The target is the putative Se/S carrier protein-like domain-containing protein from a Coriobacteriales bacterium.

Target sequence: MTNFYVLFESHTYGMALYRYCRDRNICVRISPTPRAASVCCGMSLLVSPEDIEAVRKCIEESGIAVLKVVELPQQINPKRDIYC

Starting nanobody, numbered sequentially along the chain: QVQLQESGGGLVQAGGSLRLSCAASGRTEILFITGWFRQAPGKEREFVATILKFRGRTYYTDSVKGRFTISRDNAKNTVYLQMNSLKPDDTAVYYCAADLGATTGLYRPSYYDYWGQGTQVTVSS

Predicted structure:
């Protein structure tokens, strides 16, 4: 029960990848950067285990700069999963 | 978890060739970048090469461009470093490293979460 967070050096890179993935119908959600990740940009993309491979393909295809991808324990919130 | 195991190191004369292998086991599907670092005695670990998972985009440090080739065999979950035209300056312990998704800072060891134990490469004059 984990999720992935895609971390960025700037909000601009985060929004660019967000739009790229959403244009391709890939489920990504804008999320506050988790405290455990401790990076300078407060915005991250939250990605489920089922979708992370598609997001990685988008990262490689688009060339959009990504600082790090981290895997963290999922906070149990069933309603968050249905919003995609 | 992911485990990385290097092989293929050894002693070779200058001008010679070696191929290093990095076999990944465990949750290998979560890996996005896999690459090689090296550390000579008394020096810091330095970036050599890395390869991305899906389109095979590659990155090399300048001193190895044209001599080293990184490649991936997806069926074997193995990344290779073909080292040609070896020089004494290439002598080092070579480490395989892997990570979930960085694309900036690929040259920094701190951006890689998984590491092998290293394999010695020695290039004699």
């Amino acid at each position: 029960m984990t999720n992935f967070y895609v971390l960025f050096e700037s909000h601009t890179y985060g929004m660019a990848l967000y739009r790229y993935c959403r244009d391709r119908n890939i489920c990504v959600r804008i999320s506050p950067t988790p405290r455990a990740a401790s990076v300078c940009c407060g915005m991250s993309l939250l990605v489920s285990p089922e979708d992370i491979e598609a997001v990685r393909k988008c990262i490689e295809e688009s060339g959009i700069a990504v600082l790090k991808v981290v895997e963290l324990p999922q906070q149990i919130n069933p309603k968050r999963d249905i919003y995609c | 978890q992911v485990q990385l195991q290097e092989s293929g190191g050894g002693l070779v004369q200058a001008g010679g060739s070696l191929r290093l292998s990095c076999a990944a086991s465990g949750r290998t599907e979560i890996l996005f970048i896999t690459g090689w670092f090296r550390q000579a005695p008394g020096k810091e670990r330095e970036f050599v090469a890395t390869i991305l998972k899906f389109r095979g985009r590659t990155y090399y440090t300048d001193s190895v461009k044209g001599r080293f080739t990184i490649s991936r065999d997806n069926a074997k979950n193995t990344v290779y470093l073909q080292m040609n035209s070896l020089k004494p300056d290439d002598t080092a312990v070579y480490y395989c490293a892997a990570d979930l998704g960085a694309t900036t800072g690929l040259y920094r060891p701190s951006y890689y979460d998984y590491w092998g134990q290293g394999t010695q490469v020695t290039v004699s004059s």

All structures and binding outcomes here are computed, not measured.

## Variant 1

The binder mutations R27->H and D113->W make predicted affinity fall sharply. In the starting design, R27 in CDR1 forms a salt bridge with target E71, and D113 in CDR3 forms one with target K68. The variant has no reliable pose. Losing these charge pairs is a plausible cause, but their effects cannot be separated.

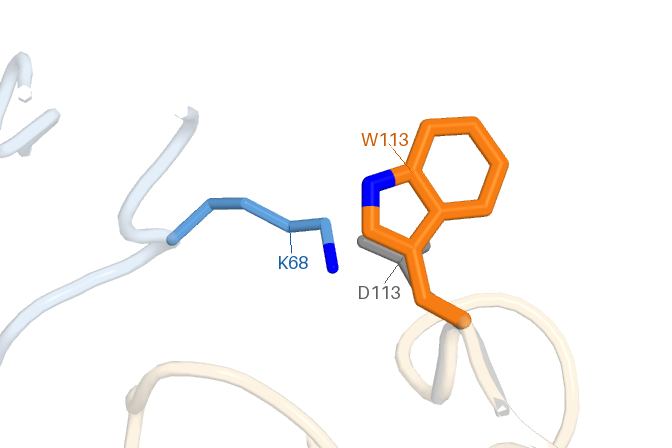
D113->W laid onto the earlier pose beside target K68, with the old side chain gray, the new one orange and the target residue blue. These views use one predicted model apiece and draw its polar contacts as dashes; a bond that most other predictions lack is treated as absent in the text.

## Variant 2

With K53->N and R57->L in CDR2, the nanobody is predicted to bind worse. Both original residues brush target E60, and R57 also grazes target G63. The variant cannot be placed with confidence, perhaps because it removes positive charge near a glutamate.

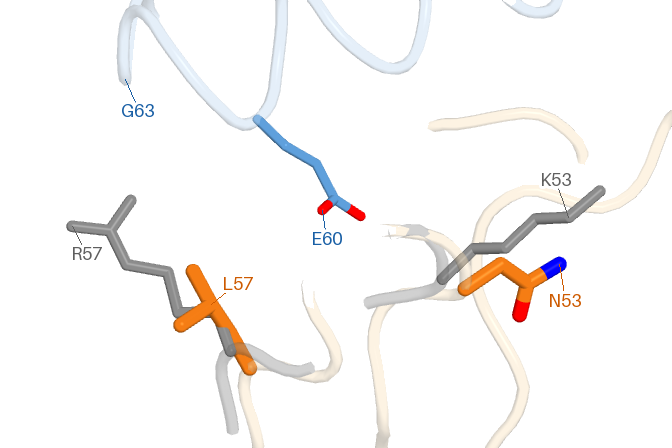
R57->L and K53->N with target E60 and G63.

## Variant 3

G56->L and Y111->F leave predicted affinity about the same, so neither is kept. Binder G56 makes a backbone hydrogen bond to target E60, whereas leucine only skims that residue. In CDR3, F111 retains the tyrosine's packing against target L67 and its backbone hydrogen bond to K68, suggesting that the hydroxyl is dispensable here.

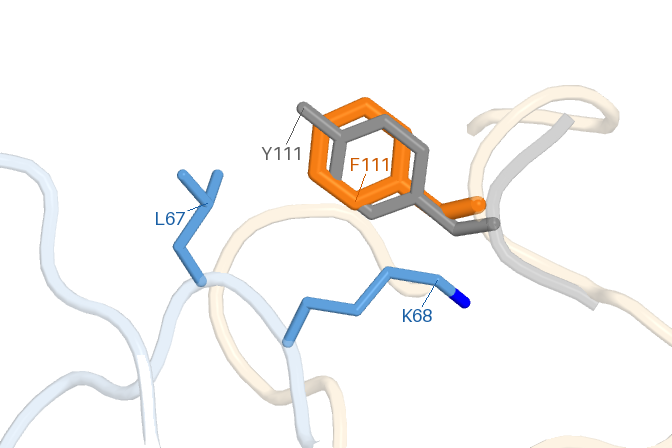
Y111->F beside target L67 and K68.

## Variant 4

The calculation strongly disfavors F32->T with L52->R. Binder F32 in CDR1 lies against R56, I59 and E60 on a target helix, and binder L52 in CDR2 also rests on E60. No dependable pose emerges. The helix face may need nonpolar cover that these more polar replacements fail to supply.

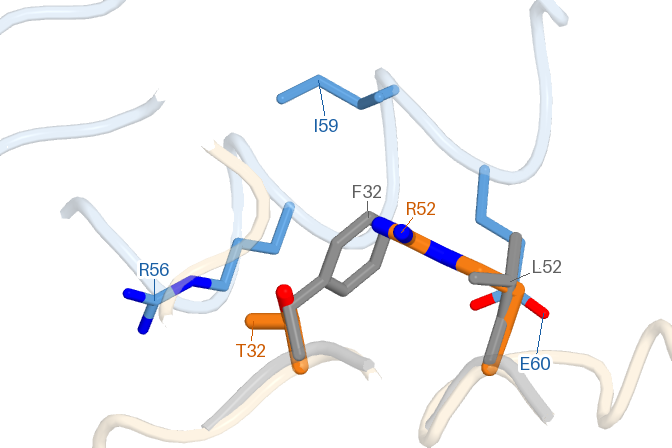
F32->T and L52->R laid onto the earlier pose, with target R56, I59 and E60.

## Variant 5

Predicted affinity falls with G101->A and D113->N in CDR3. Binder G101 lightly contacts target V66 and V69, while D113 pairs with target K68. The new pose is uncertain, so any explanation is tentative: asparagine lacks the charge for a salt bridge, and alanine may restrict a loop that needs glycine's flexibility.

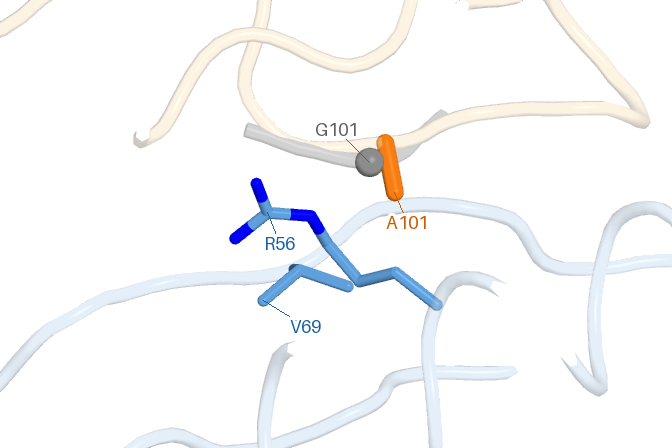
G101->A with target R56 and V69.

## Variant 6

The variant carrying F54->W and G101->I is predicted to bind far worse. Binder F54 in CDR2 sits against target E53, R56 and K57, with a backbone hydrogen bond to E60. Both replacements add bulk and could crowd the interface, although there is no trustworthy pose to confirm this.

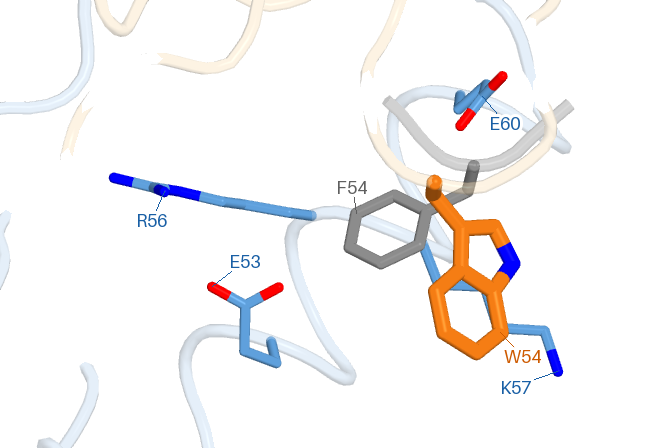
F54->W among target E53, R56, K57 and E60.

## Variant 7

G56->E with G101->A is disfavored by the calculation. The complex is not modelled confidently, but glutamate would bring a negative charge near target E60, the backbone partner of binder G56. Replacing binder G101 again accompanies a loss, which suggests that glycine suits this position without isolating its effect.

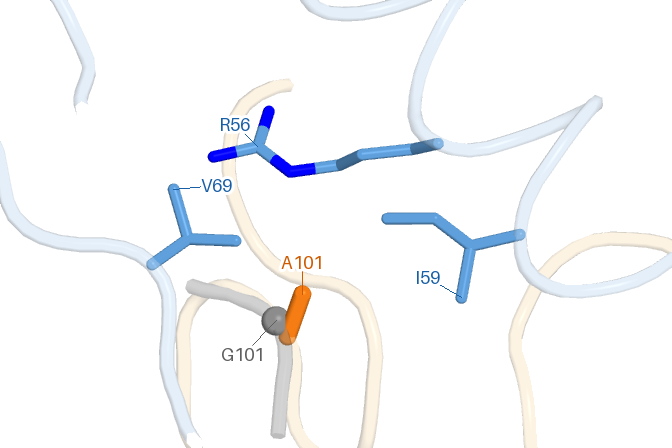
G101->A with target R56, I59 and V69.

## Variant 8

Predicted binding is essentially unchanged by F32->V and R57->S, and the starting sequence remains the best design so far. Binder V32 reaches target R56 but no longer I59 or E60, and S57 has no stable contact.

Elsewhere, binder F54 and L100 gain packing on target E60 and V70, respectively. Binder R55 trades its salt bridge with target E61 for a hydrogen bond to that residue's backbone, and binder G56 loses its bond to E60. These gains and losses may cancel.

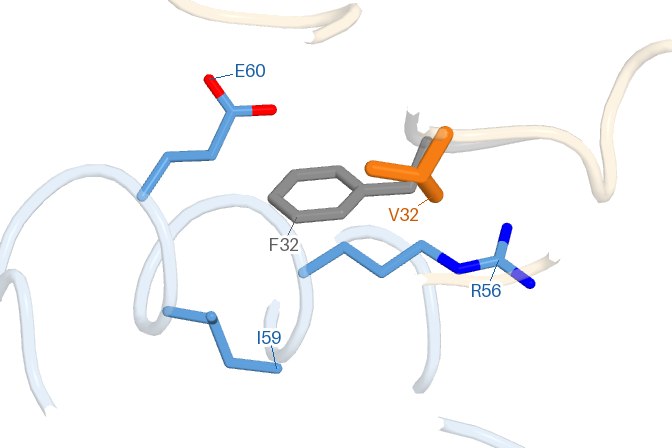
F32->V beside target R56, I59 and E60.

## Variant 9

L52->F and A102->S raise predicted affinity, and both are carried forward. Binder F52 rests on target E60 as leucine does, but offers a broader surface. In CDR3, A102 only brushes target residues V66 to V69, whereas the serine hydroxyl hydrogen-bonds to the backbone of target L67. Either mutation could account for the gain.

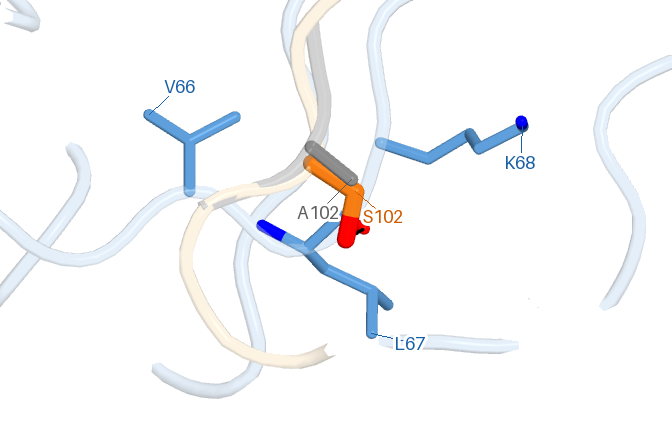
A102->S beside target V66, L67 and K68.

## Variant 10

With F54->K and S102->F, the binder is predicted to bind worse than the best design so far. Binder K54 keeps the phenylalanine's contacts and adds a salt bridge to target E53, but F102 gives up the hydrogen bond to target L67.

Binder T104 also loses its hydrogen bonds to target V66, while binder L100 gains packing on target V70 and G101 a backbone bond with target V69. The bulky ring may shift CDR3 at a cost that the new contacts do not repay.

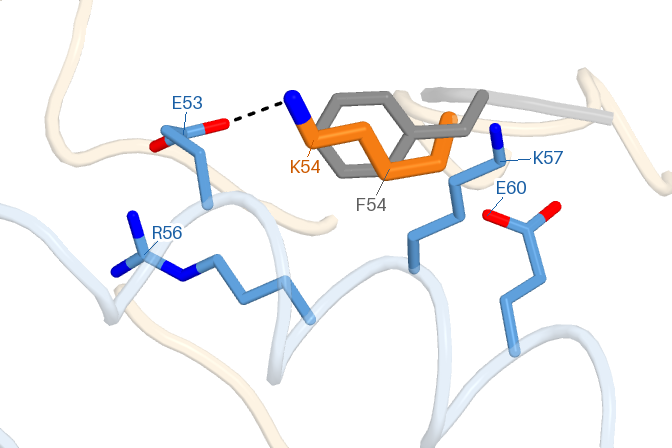
F54->K among target E53, R56, K57 and E60.

## Variant 11

The calculation favors E29->S with R55->L, making this the best design so far. Binder E29 in CDR1 only grazes target R56, and serine makes no lasting contact. Binder L55 preserves the arginine's backbone hydrogen bond to target E60 and its packing on E60 and E61, so charge seems unnecessary there.

Meanwhile, binder D99 loses its salt bridge to target K68, L100 its packing on target V69, and T104 its side-chain bond to target V66. The contacts do not explain the improvement.

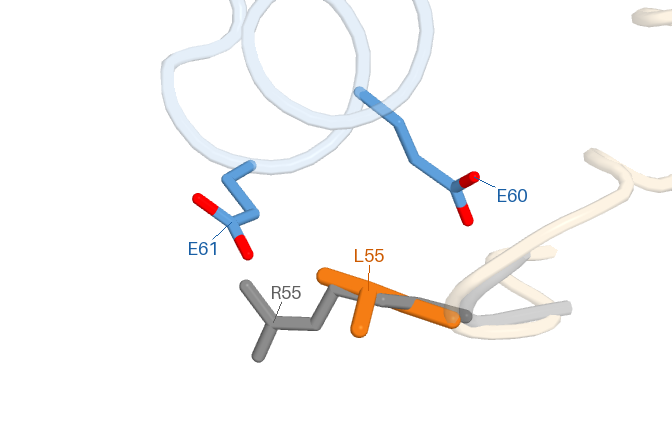
R55->L beside target E60 and E61.

## Variant 12

Predicted affinity rises with F54->Y and T104->I, and both are kept. Binder Y54 stops packing on target E53 but retains R56, K57 and the backbone bond to E60. Binder I104 keeps the backbone pairing with target V66 and extends its packing from target A65 to E9 and L67. This wider nonpolar contact is a plausible source of the gain, though the tyrosine may contribute.

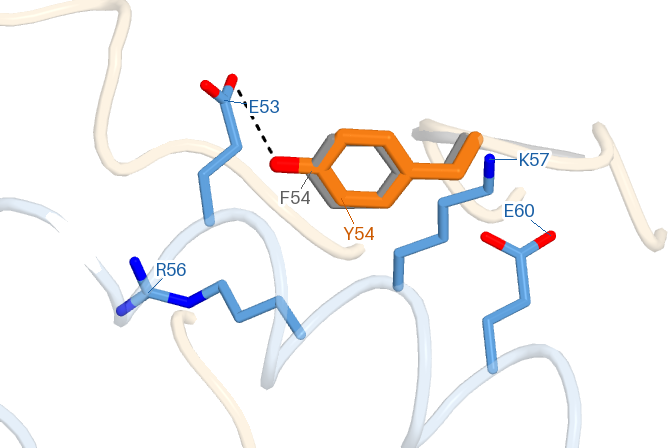
F54->Y among target E53, R56, K57 and E60.

## Variant 13

R57->K with Y111->M is predicted to bind worse. In the best design so far, binder R57 packs on target E60 and hydrogen-bonds to the backbones of E60 and E61. Lysine keeps the E60 contacts but misses E61, perhaps because it lacks arginine's branched set of donors. Binder Y111 now only skims target L67, and methionine skims L67 and K68. A regained salt bridge from binder D113 to target K68 does not rescue the variant.

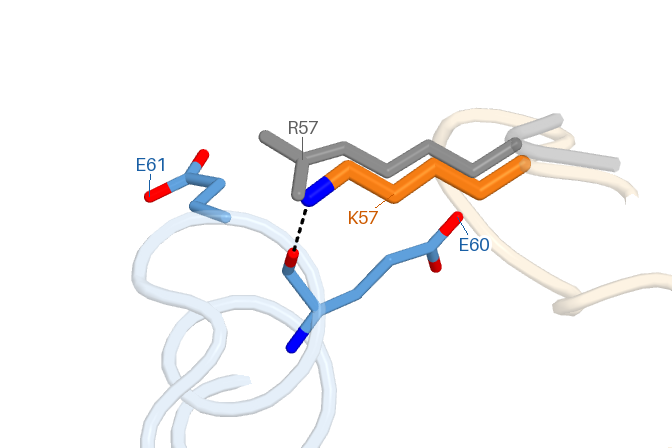
R57->K beside target E60 and E61.

## Variant 14

Predicted affinity falls steeply with F52->L and Y111->F. Binder L52 still rests on target E60, and F111 packs more fully on target L67. Binder L100, I104 and D113 even gain contacts with target V69, V66 and K68, respectively, so the contacts leave the drop unexplained. Because Y111->F is tolerated in variant 3, suspicion falls on losing the ring at position 52.

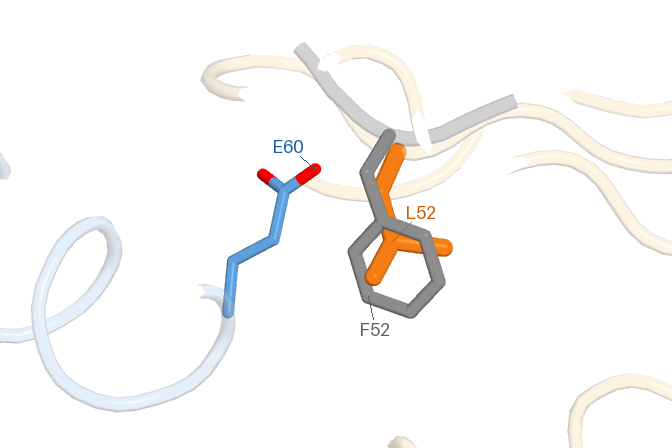
F52->L beside target E60.

## Variant 15

I30->Y with F52->K is heavily disfavored by the calculation. Binder I30 in CDR1 only brushes target R56, whereas tyrosine makes a backbone bond to it and packs on target F4 and I52. Binder K52 lies against target E60 without forming a salt bridge.

Binder D99 and D113 regain salt bridges to target K68, and T103 bonds to the backbone of target I64, but binder R57 loses hydrogen bonds to target E60 and E61. A loosened CDR2 may outweigh the additions.

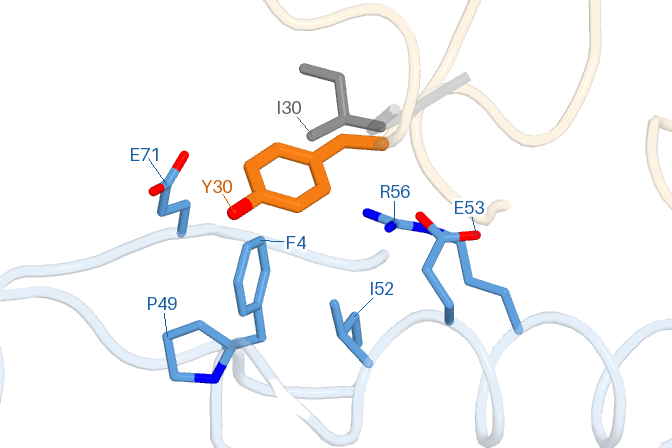
I30->Y with target F4, I52, R56 and nearby residues.

## Variant 16

F52->L and L106->I lower predicted affinity, and neither is kept. Binder position 106 in CDR3 has no persistent target contact with either side chain, and L52 still meets target E60. Binder L100, I104 and Y111 gain packing on target V69, V66 and L67, respectively. The contacts offer no clear cause, but the result again suggests that phenylalanine suits position 52.

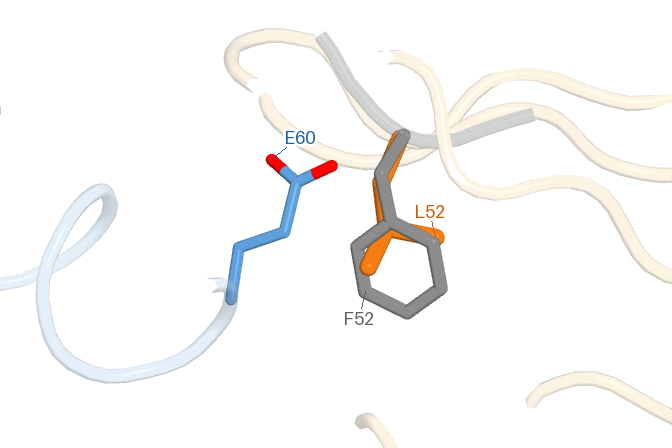
F52->L next to target E60.

## Final design

The best design overall is variant 12, which carries E29->S, L52->F, F54->Y, R55->L, A102->S and T104->I. It is predicted to bind far better than the start, and its interface is modelled with moderate confidence.

Final sequence: QVQLQESGGGLVQAGGSLRLSCAASGRTSILFITGWFRQAPGKEREFVATIFKYLGRTYYTDSVKGRFTISRDNAKNTVYLQMNSLKPDDTAVYYCAADLGSTIGLYRPSYYDYWGQGTQVTVSS

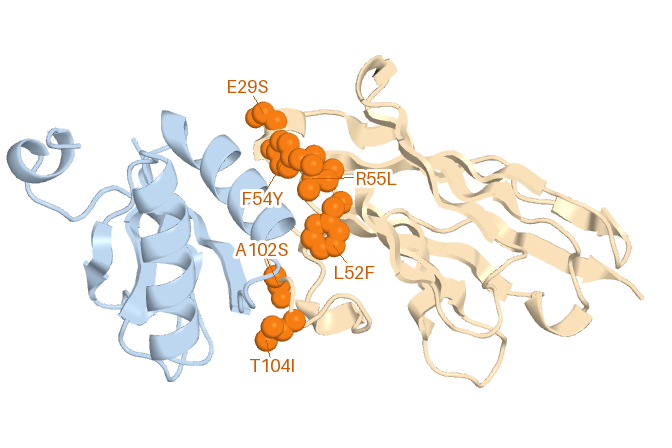
The final complex, with the target pale blue, the binder pale orange and side chains that differ from the start as orange spheres.

## What this target wants

The predictions favor covering the target helix around E60 with aromatic and nonpolar side chains: binder F32, F52, Y54 and L55. Every variant that replaces F52 fares worse, although each carries a second mutation. Backbone hydrogen bonds from binder positions 54 to 57 converge on target E60, and arginine at 57 also reaches the backbone of target E61.

Along target A65 to L67, the favored CDR3 has small hydroxyl side chains at 102 and 103 to bond with the target backbone, and a branched hydrophobic one at 104. Binder R27 keeps its salt bridge with target E71, and L100 its backbone bond to target R56.

The predictions argue against replacing binder G101, putting a bulky ring at 102, or placing a positive charge at 52, despite the nearby glutamate. Added contacts alone are a poor guide, since several disfavored variants gain salt bridges to target K68 that the final design does without.